# Mutating a minibinder against a cytochrome c domain-containing protein

The target is a cytochrome c domain-containing protein from unclassified Chloroflexota, or possibly one domain of it.

Target sequence: MVDPRVLMAEAQALGLFQPHGAFEVHCSHCHARLDSRGDCGTCGLIGRPASELERRAQTDPEGTSKLLRAAIEKRKNFKPVGSRGEKSPER

Starting minibinder: SDEEMIRFFLNYLEGLSDRELVREARKMRRDDSEARRRYIRRLRRIIRSPRSSRRMKRAARLVLRFIQEDVGSSAREIRRRLREIRRAMQ

All structures and changes in binding described here are computed predictions, not laboratory measurements.

## Helix 1 of the binder and its neighbors

The first mutant changes binder Phe9 to His. In the starting design, which is the incumbent until a mutant outranks it, this helix 1 residue rests against target Ala22. The mutant is predicted to bind worse. The calculation cannot place it reliably on the target, so there are no new contacts to inspect. A plausible reason is that the polar imidazole ring is a poor partner for the methyl group of an alanine.

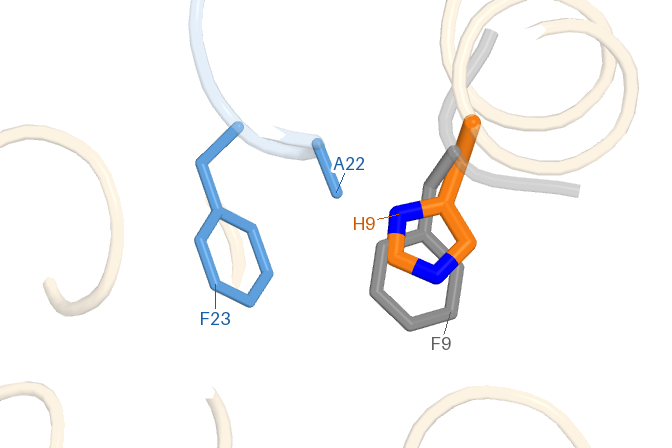
Binder Phe9 to His, with the old side chain in gray, the new one in orange, and target Ala22 and Phe23 in blue. Each close-up shows one of several predicted models, with close polar atoms joined by dashes; the text follows the consensus of the predictions, so the two can differ.

One turn along the helix, binder Tyr12 lies against target Gly21 and Ala22. Mutating Tyr12 to Phe keeps the ring and removes its hydroxyl. This mutant ranks lower than the incumbent, and its position on the target is uncertain. The hydroxyl seems to matter, although the starting contacts show no hydrogen bond that would explain why.

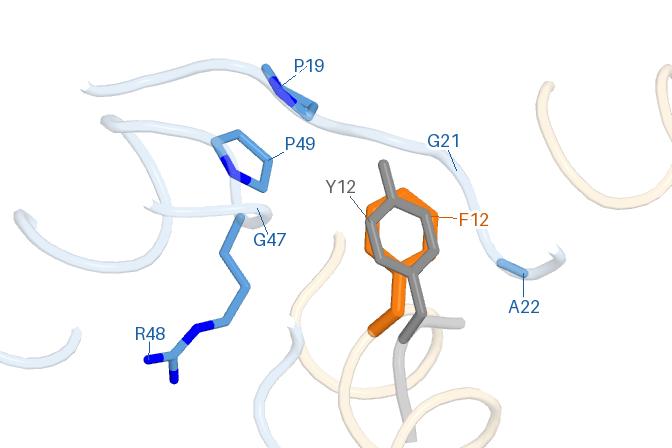
Binder Tyr12 to Phe, shown with target Pro19, Gly21, Ala22 and Gly47 to Pro49.

On helix 2, binder Glu24 only grazes target Gly21. Changing Glu24 to Arg reverses the charge and lengthens the side chain. The calculation disfavors the mutation and yields no dependable arrangement of the two proteins. So slight a contact does little to explain the result, which may instead reflect the addition of positive charge to a binder already rich in arginine.

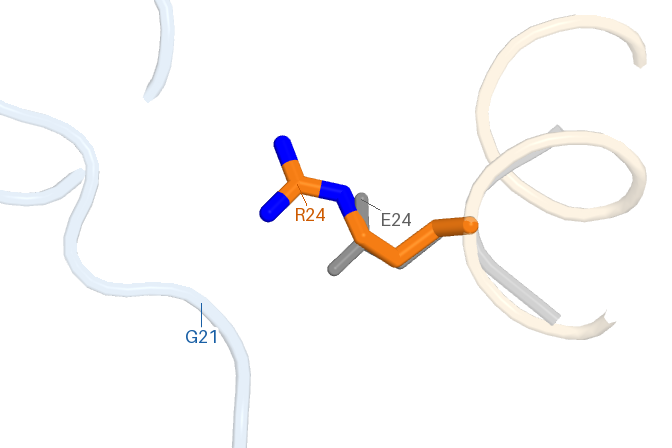
Binder Glu24 to Arg near target Gly21, with the mutant laid onto the incumbent's pose.

Mutating binder Tyr12 to Val puts a small, branched side chain where the ring meets target Gly21 and Ala22. The mutant scores below the incumbent, with no well-defined complex. Valine probably cannot cover the stretch of target loop that tyrosine does, and its branch at the beta carbon is also less suited to a helix.

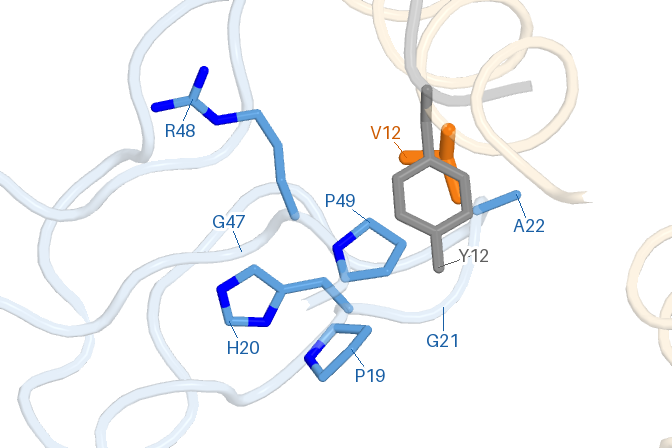
Binder Tyr12 to Val, with target Pro19 to Ala22 and Gly47 to Pro49.

Binder Tyr12 to His offers the same target residues, Gly21 and Ala22, a smaller ring that can form hydrogen bonds. The change is expected to hurt, and the binder's placement is unresolved. Taken together, the Phe, Val and His mutants suggest that this site prefers both the reach of tyrosine and its polar tip. Tyr12 stays.

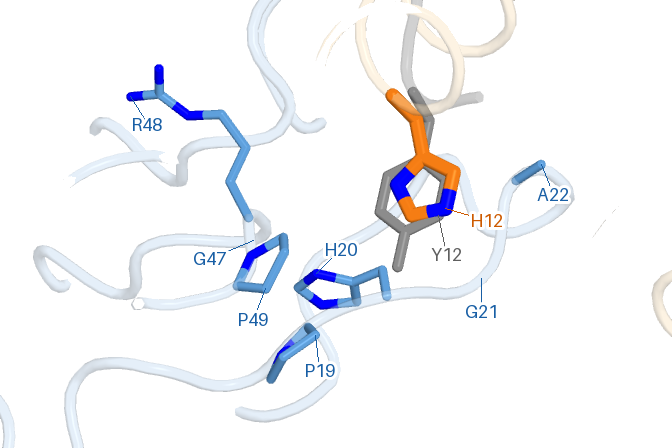
Binder Tyr12 to His beside target Pro19 to Ala22 and Gly47 to Pro49.

The mutation of binder Phe9 to Tyr adds a hydroxyl to the ring that touches target Ala22. This mutant ranks lower than the starting design. Its contacts cannot be read with confidence, but the result agrees with the histidine mutant in suggesting that a polar ring is unwelcome here. The extra length may also be hard to accommodate.

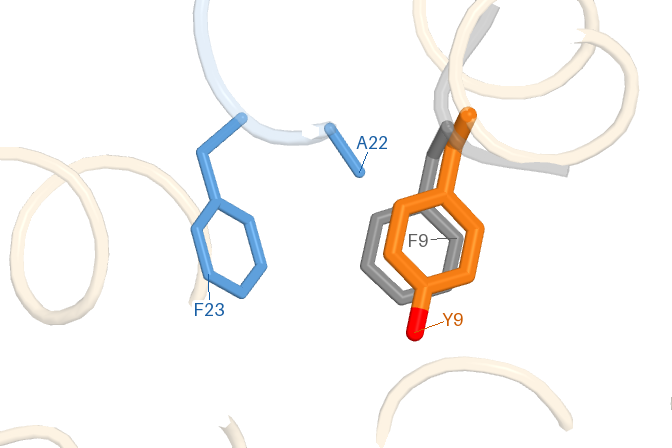
Binder Phe9 to Tyr, next to target Ala22 and Phe23.

Binder Phe8, on helix 1, sits against a largely nonpolar patch made of target Ala22, Val25, Leu34 and Gly38. Changing Phe8 to Asp replaces the ring with a short, charged side chain. Predicted binding is worse, and no trustworthy complex emerges. Aspartate would likely give up the hydrophobic contact and pay to shed water beside valine and leucine, which cannot balance its charge.

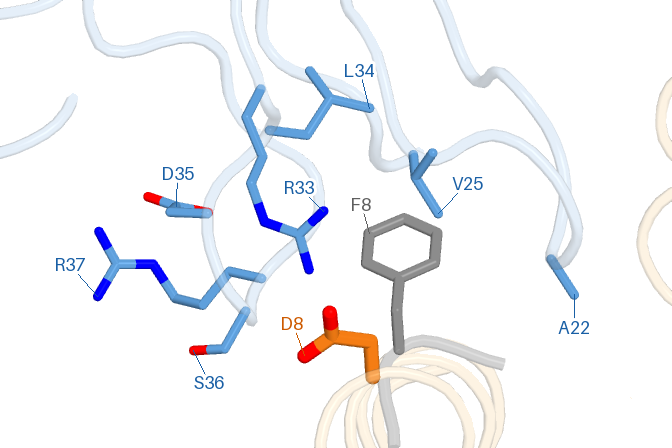
Binder Phe8 to Asp, with target Ala22, Val25 and Arg33 to Arg37.

In the loop after helix 1, binder Leu16 leans on target Pro49. Leu16 to Val keeps the side chain aliphatic but shortens it. The mutant is disfavored by the calculation, so the starting design remains the incumbent. With no reliable placement to examine, one can only infer that valine falls short of the proline ring or alters the shape of the binder loop.

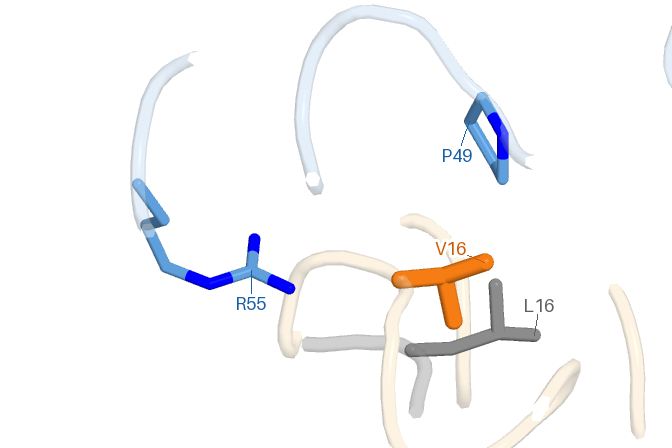
Binder Leu16 to Val, near target Pro49 and Arg55.

## Around target Ala22 and Phe23

Binder Tyr39 projects from helix 3 onto target Phe23, and mutating Tyr39 to Phe removes its hydroxyl. The mutant is predicted to bind better and becomes the incumbent. Phe39 keeps the contact with target Phe23. Elsewhere, binder Tyr12 gains contact with target Pro19 and His20, and binder Ala35 with target Glu24, while binder Phe8 parts from target Ala22. A wholly nonpolar ring probably suits the target phenylalanine better and lets the binder settle a little differently. The same substitution is disfavored at binder position 12, which shows how much the value of a hydroxyl depends on its surroundings.

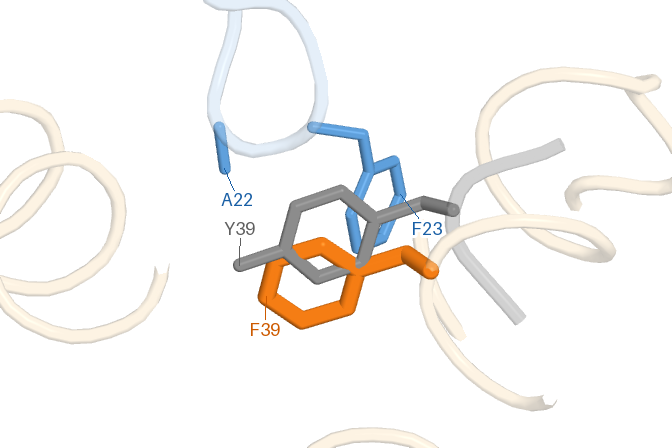
Binder Tyr39 to Phe, shown with target Ala22 and Phe23.

In this incumbent, binder Phe9 touches both Ala22 and Phe23 of the target. Phe9 to Ala cuts the side chain back to a methyl group. The mutant scores above the incumbent, and Ala9 is carried forward with Phe39. Alanine still reaches target Ala22, which now meets binder Met28 and no longer meets binder Tyr12. Binder Ala35 loses its contact with target Glu24. The likely lesson is that the target loop needs room here: histidine and tyrosine retain the bulk of a ring and add polarity, whereas alanine frees space and stays nonpolar.

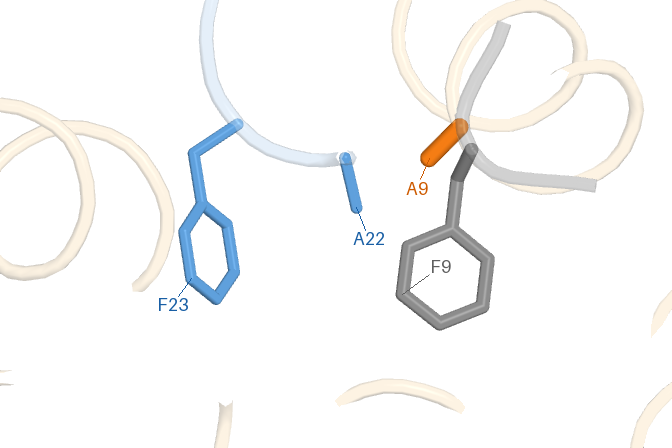
Binder Phe9 to Ala, beside target Ala22 and Phe23.

## The patch at target Val25 and Leu34

Binder Phe8 now lies against target His20, Val25, Leu34 and Gly38. Mutating Phe8 to Leu exchanges the flat ring for a smaller aliphatic group. This mutant ranks far higher and takes over as the incumbent, carrying Leu8, Ala9 and Phe39. Leucine touches target His20, Val25, Leu34 and Ser36. Contacts seen in the starting design also return: binder Met5 meets target Val25, and binder Asn11 forms a hydrogen bond to the backbone of target Ser36. Leucine appears to match the shape of the patch better than a ring does, allowing its neighbors on helix 1 to seat as well.

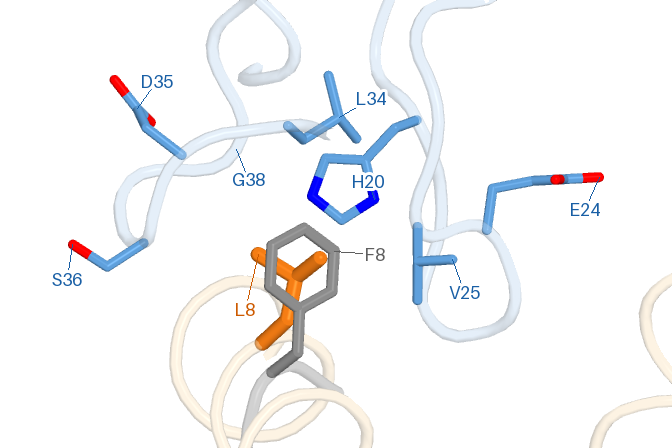
Binder Phe8 to Leu among target residues including His20, Val25, Leu34, Ser36 and Gly38.

Changing binder Leu8 to Arg brings a long, positively charged side chain to its site among target His20, Val25, Leu34 and Ser36. The mutant is predicted to bind far worse. Arginine forms hydrogen bonds to the backbone of target Gly21, Ala22 and Glu24, and lies along target Leu34, Ser36 and Gly38, but it no longer rests on His20 or Val25. Binder Tyr12 also trades target His20 for Ala22. The new hydrogen bonds probably fail to repay the cost of burying a charge and losing leucine's nonpolar fit. A richer set of contacts need not mean a better interface.

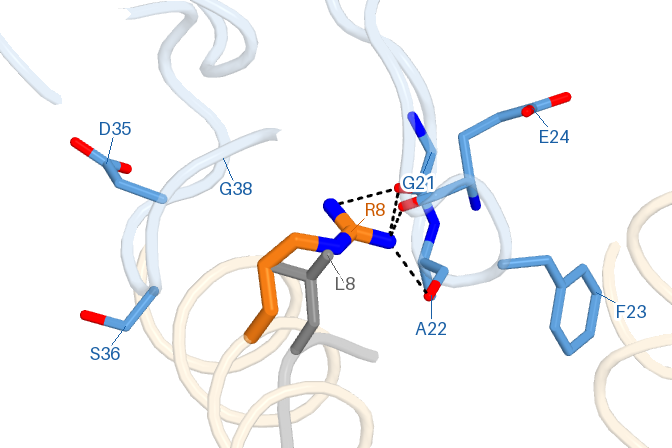
Binder Leu8 to Arg, with target Gly21 to Glu24, Asp35, Ser36 and Gly38.

## Along the target loop from His20 to Val25

From helix 2, binder Met28 reaches target Ala22 and Phe23. Met28 to Leu substitutes a branched side chain of similar size. The calculation disfavors it. Leucine touches the same target residues, so the contacts alone do not account for the difference. Methionine's flexible, unbranched chain may simply follow the surface of the loop more closely.

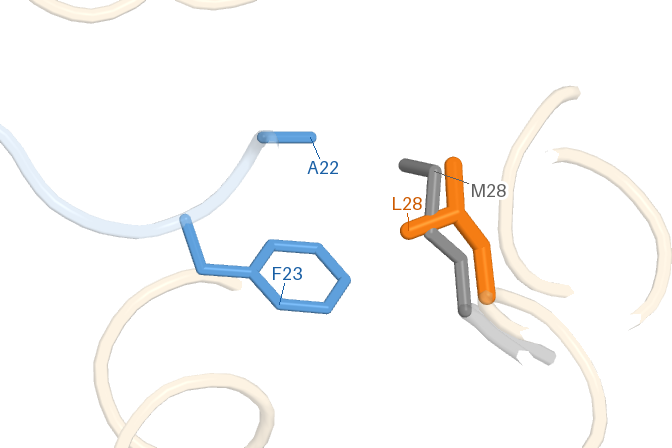
Binder Met28 to Leu, next to target Ala22 and Phe23.

Binder Ala9 presents its methyl group to target Ala22, and Ala9 to Leu enlarges it without adding polarity. The mutant scores far below the incumbent. Leu9 still touches target Ala22, and binder Tyr12 joins it there, but binder Leu13 loses that contact. The salt bridge between binder Arg38 and target Glu24 also breaks. The larger side chain seems to wedge the target loop out of position, consistent with alanine outranking phenylalanine at this site.

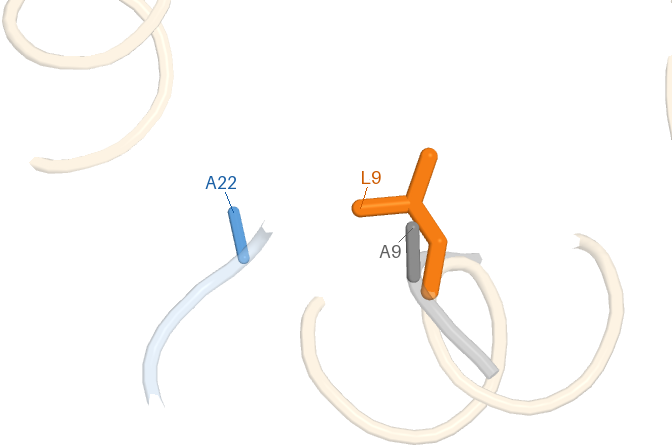
Binder Ala9 to Leu, shown with target Ala22.

On helix 3, binder Phe39 meets the ring of target Phe23. Mutating Phe39 to Leu makes that partner aliphatic. The change is expected to hurt greatly. Leu39 keeps the contact, and the surroundings rearrange: target Phe23 gains binder Ala9 and Val63 but loses binder Asp31, while target Ala22 gains binder Tyr12 and loses binder Met28. Binder Leu8 also leaves target His20. An aromatic ring at position 39 probably holds the target phenylalanine in a position that suits the rest of the interface.

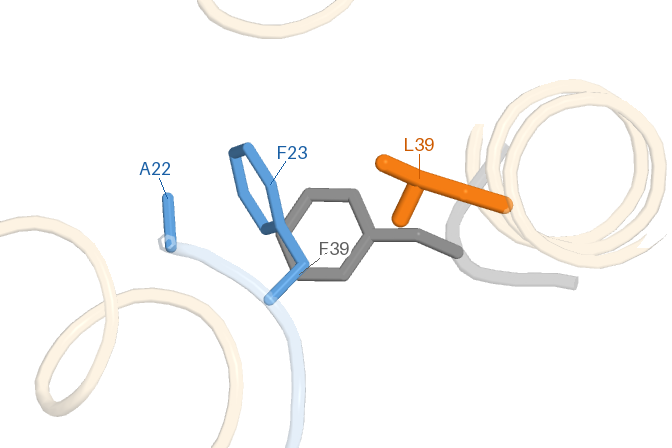
Binder Phe39 to Leu, beside target Ala22 and Phe23.

Binder Leu8 to Val shortens the side chain that spans target His20, Val25, Leu34 and Ser36. The mutant ranks lower, and Leu8 is retained. Valine only skims target His20, Glu24, Asp35 and Ser36, and no longer engages Val25 or Leu34. Nonpolar character alone is apparently insufficient: valine seems too short for this patch, just as phenylalanine seems too bulky.

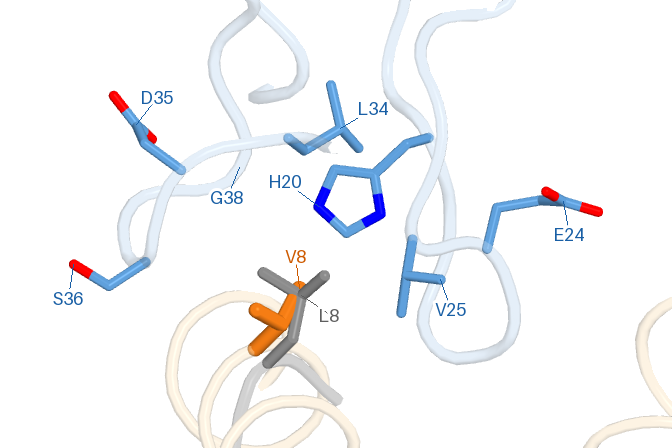
Binder Leu8 to Val, with target His20, Glu24, Val25, Leu34 to Ser36 and Gly38.

Mutating binder Met28 to Ser places a small polar residue where methionine covers target Ala22 and Phe23. Predicted binding is far worse than the incumbent's. Serine keeps a contact with target Phe23 but misses Ala22, and binder Asp31 also loses touch with target Phe23. The loss of nonpolar cover is the likely cause, which would explain why leucine, with most of that cover intact, carries a smaller penalty.

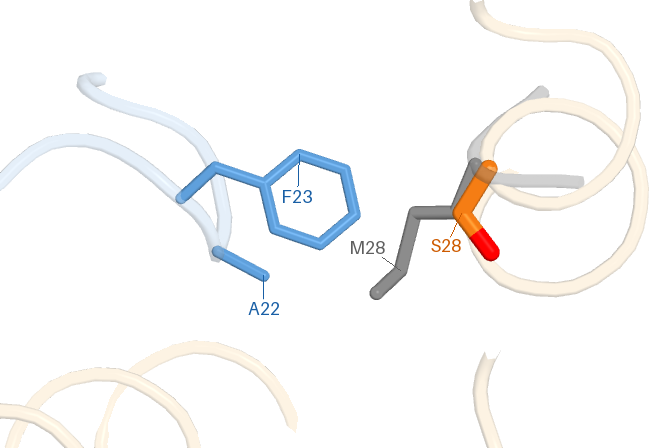
Binder Met28 to Ser, near target Ala22 and Phe23.

Binder Phe39 to Met replaces the ring lying against target Phe23 with a flexible, sulfur-containing chain. This mutant is strongly disfavored by the calculation. Met39 still touches target Phe23 and no other contact changes, so the contacts offer no explanation. Since leucine and methionine both fare poorly, the broad, rigid face of an aromatic ring is probably what matters.

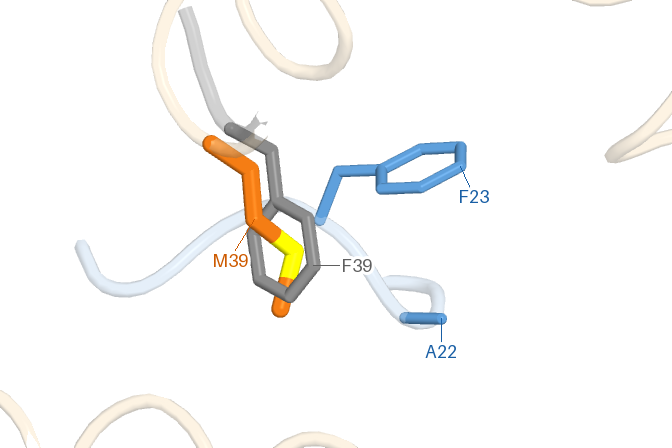
Binder Phe39 to Met, shown with target Ala22 and Phe23.

Binder Arg36, also on helix 3, flanks target Phe23. Changing Arg36 to Phe swaps a long, charged side chain for an aromatic ring. The mutant ranks far lower than the incumbent and cannot be placed on the target with any certainty. Arginine may lay its aliphatic stem against the target ring while keeping its charged tip in water, whereas a rigid phenylalanine could crowd the site or disturb the binder's own fold.

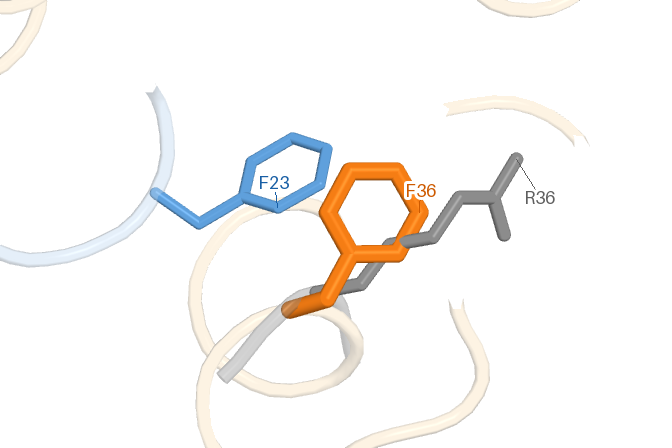
Binder Arg36 to Phe near target Phe23, with the mutant laid onto the incumbent's pose.

## The interface as a whole

The best design combines Phe8 to Leu, Phe9 to Ala and Tyr39 to Phe. It is predicted to bind far better than the starting design, and its interface is modelled with confidence.

Final minibinder: SDEEMIRLALNYLEGLSDRELVREARKMRRDDSEARRRFIRRLRRIIRSPRSSRRMKRAARLVLRFIQEDVGSSAREIRRRLREIRRAMQ

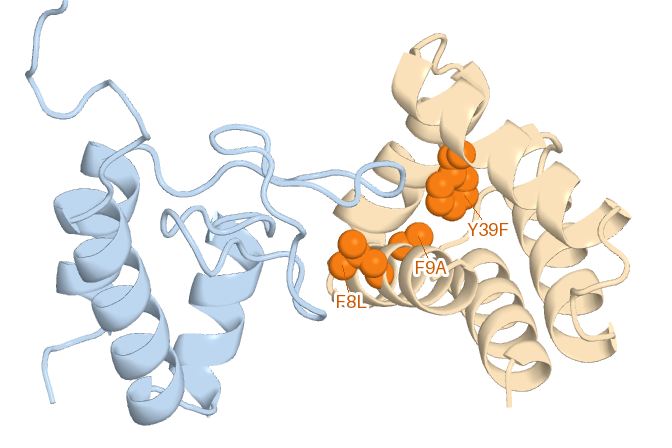
The final complex, with the target in pale blue, the binder in pale orange, and the side chains that differ from the start as orange spheres.

The predictions favor a binder that gives target Ala22 and Phe23 a nonpolar cradle with enough room to enter. Binder position 39 does best with phenylalanine, position 28 with the long, flexible methionine, and position 9 with the small alanine. Binder Leu13, Asp31, Arg36 and Ile67 complete the cradle, and at position 36 arginine is much preferred to phenylalanine.

Beside this cradle, the patch at target Val25 and Leu34 favors a medium-sized aliphatic residue at binder position 8, where leucine gives the largest predicted gain. Binder position 12 favors tyrosine, hydroxyl included, against target Pro19 to Gly21, and position 16 favors leucine over valine against target Pro49.

Polar contacts surround these sites. Binder Glu4, Glu20 and Arg38 form salt bridges with target Arg33, Arg55 and Glu24, respectively. Hydrogen bonds join binder Asn11 to the backbone of target Ser36, binder Glu20 to target Ser51, and the backbone of binder Gly15 to target Arg55. No mutant tests these, so their individual importance is unknown.

The calculations disfavor charge at binder position 8, bulk at position 9, a small polar residue at position 28, loss of the ring at position 39, and arginine in place of binder Glu24. Above all, they favor matching the size and shape of each side chain to its part of the target, even when that means choosing a smaller one.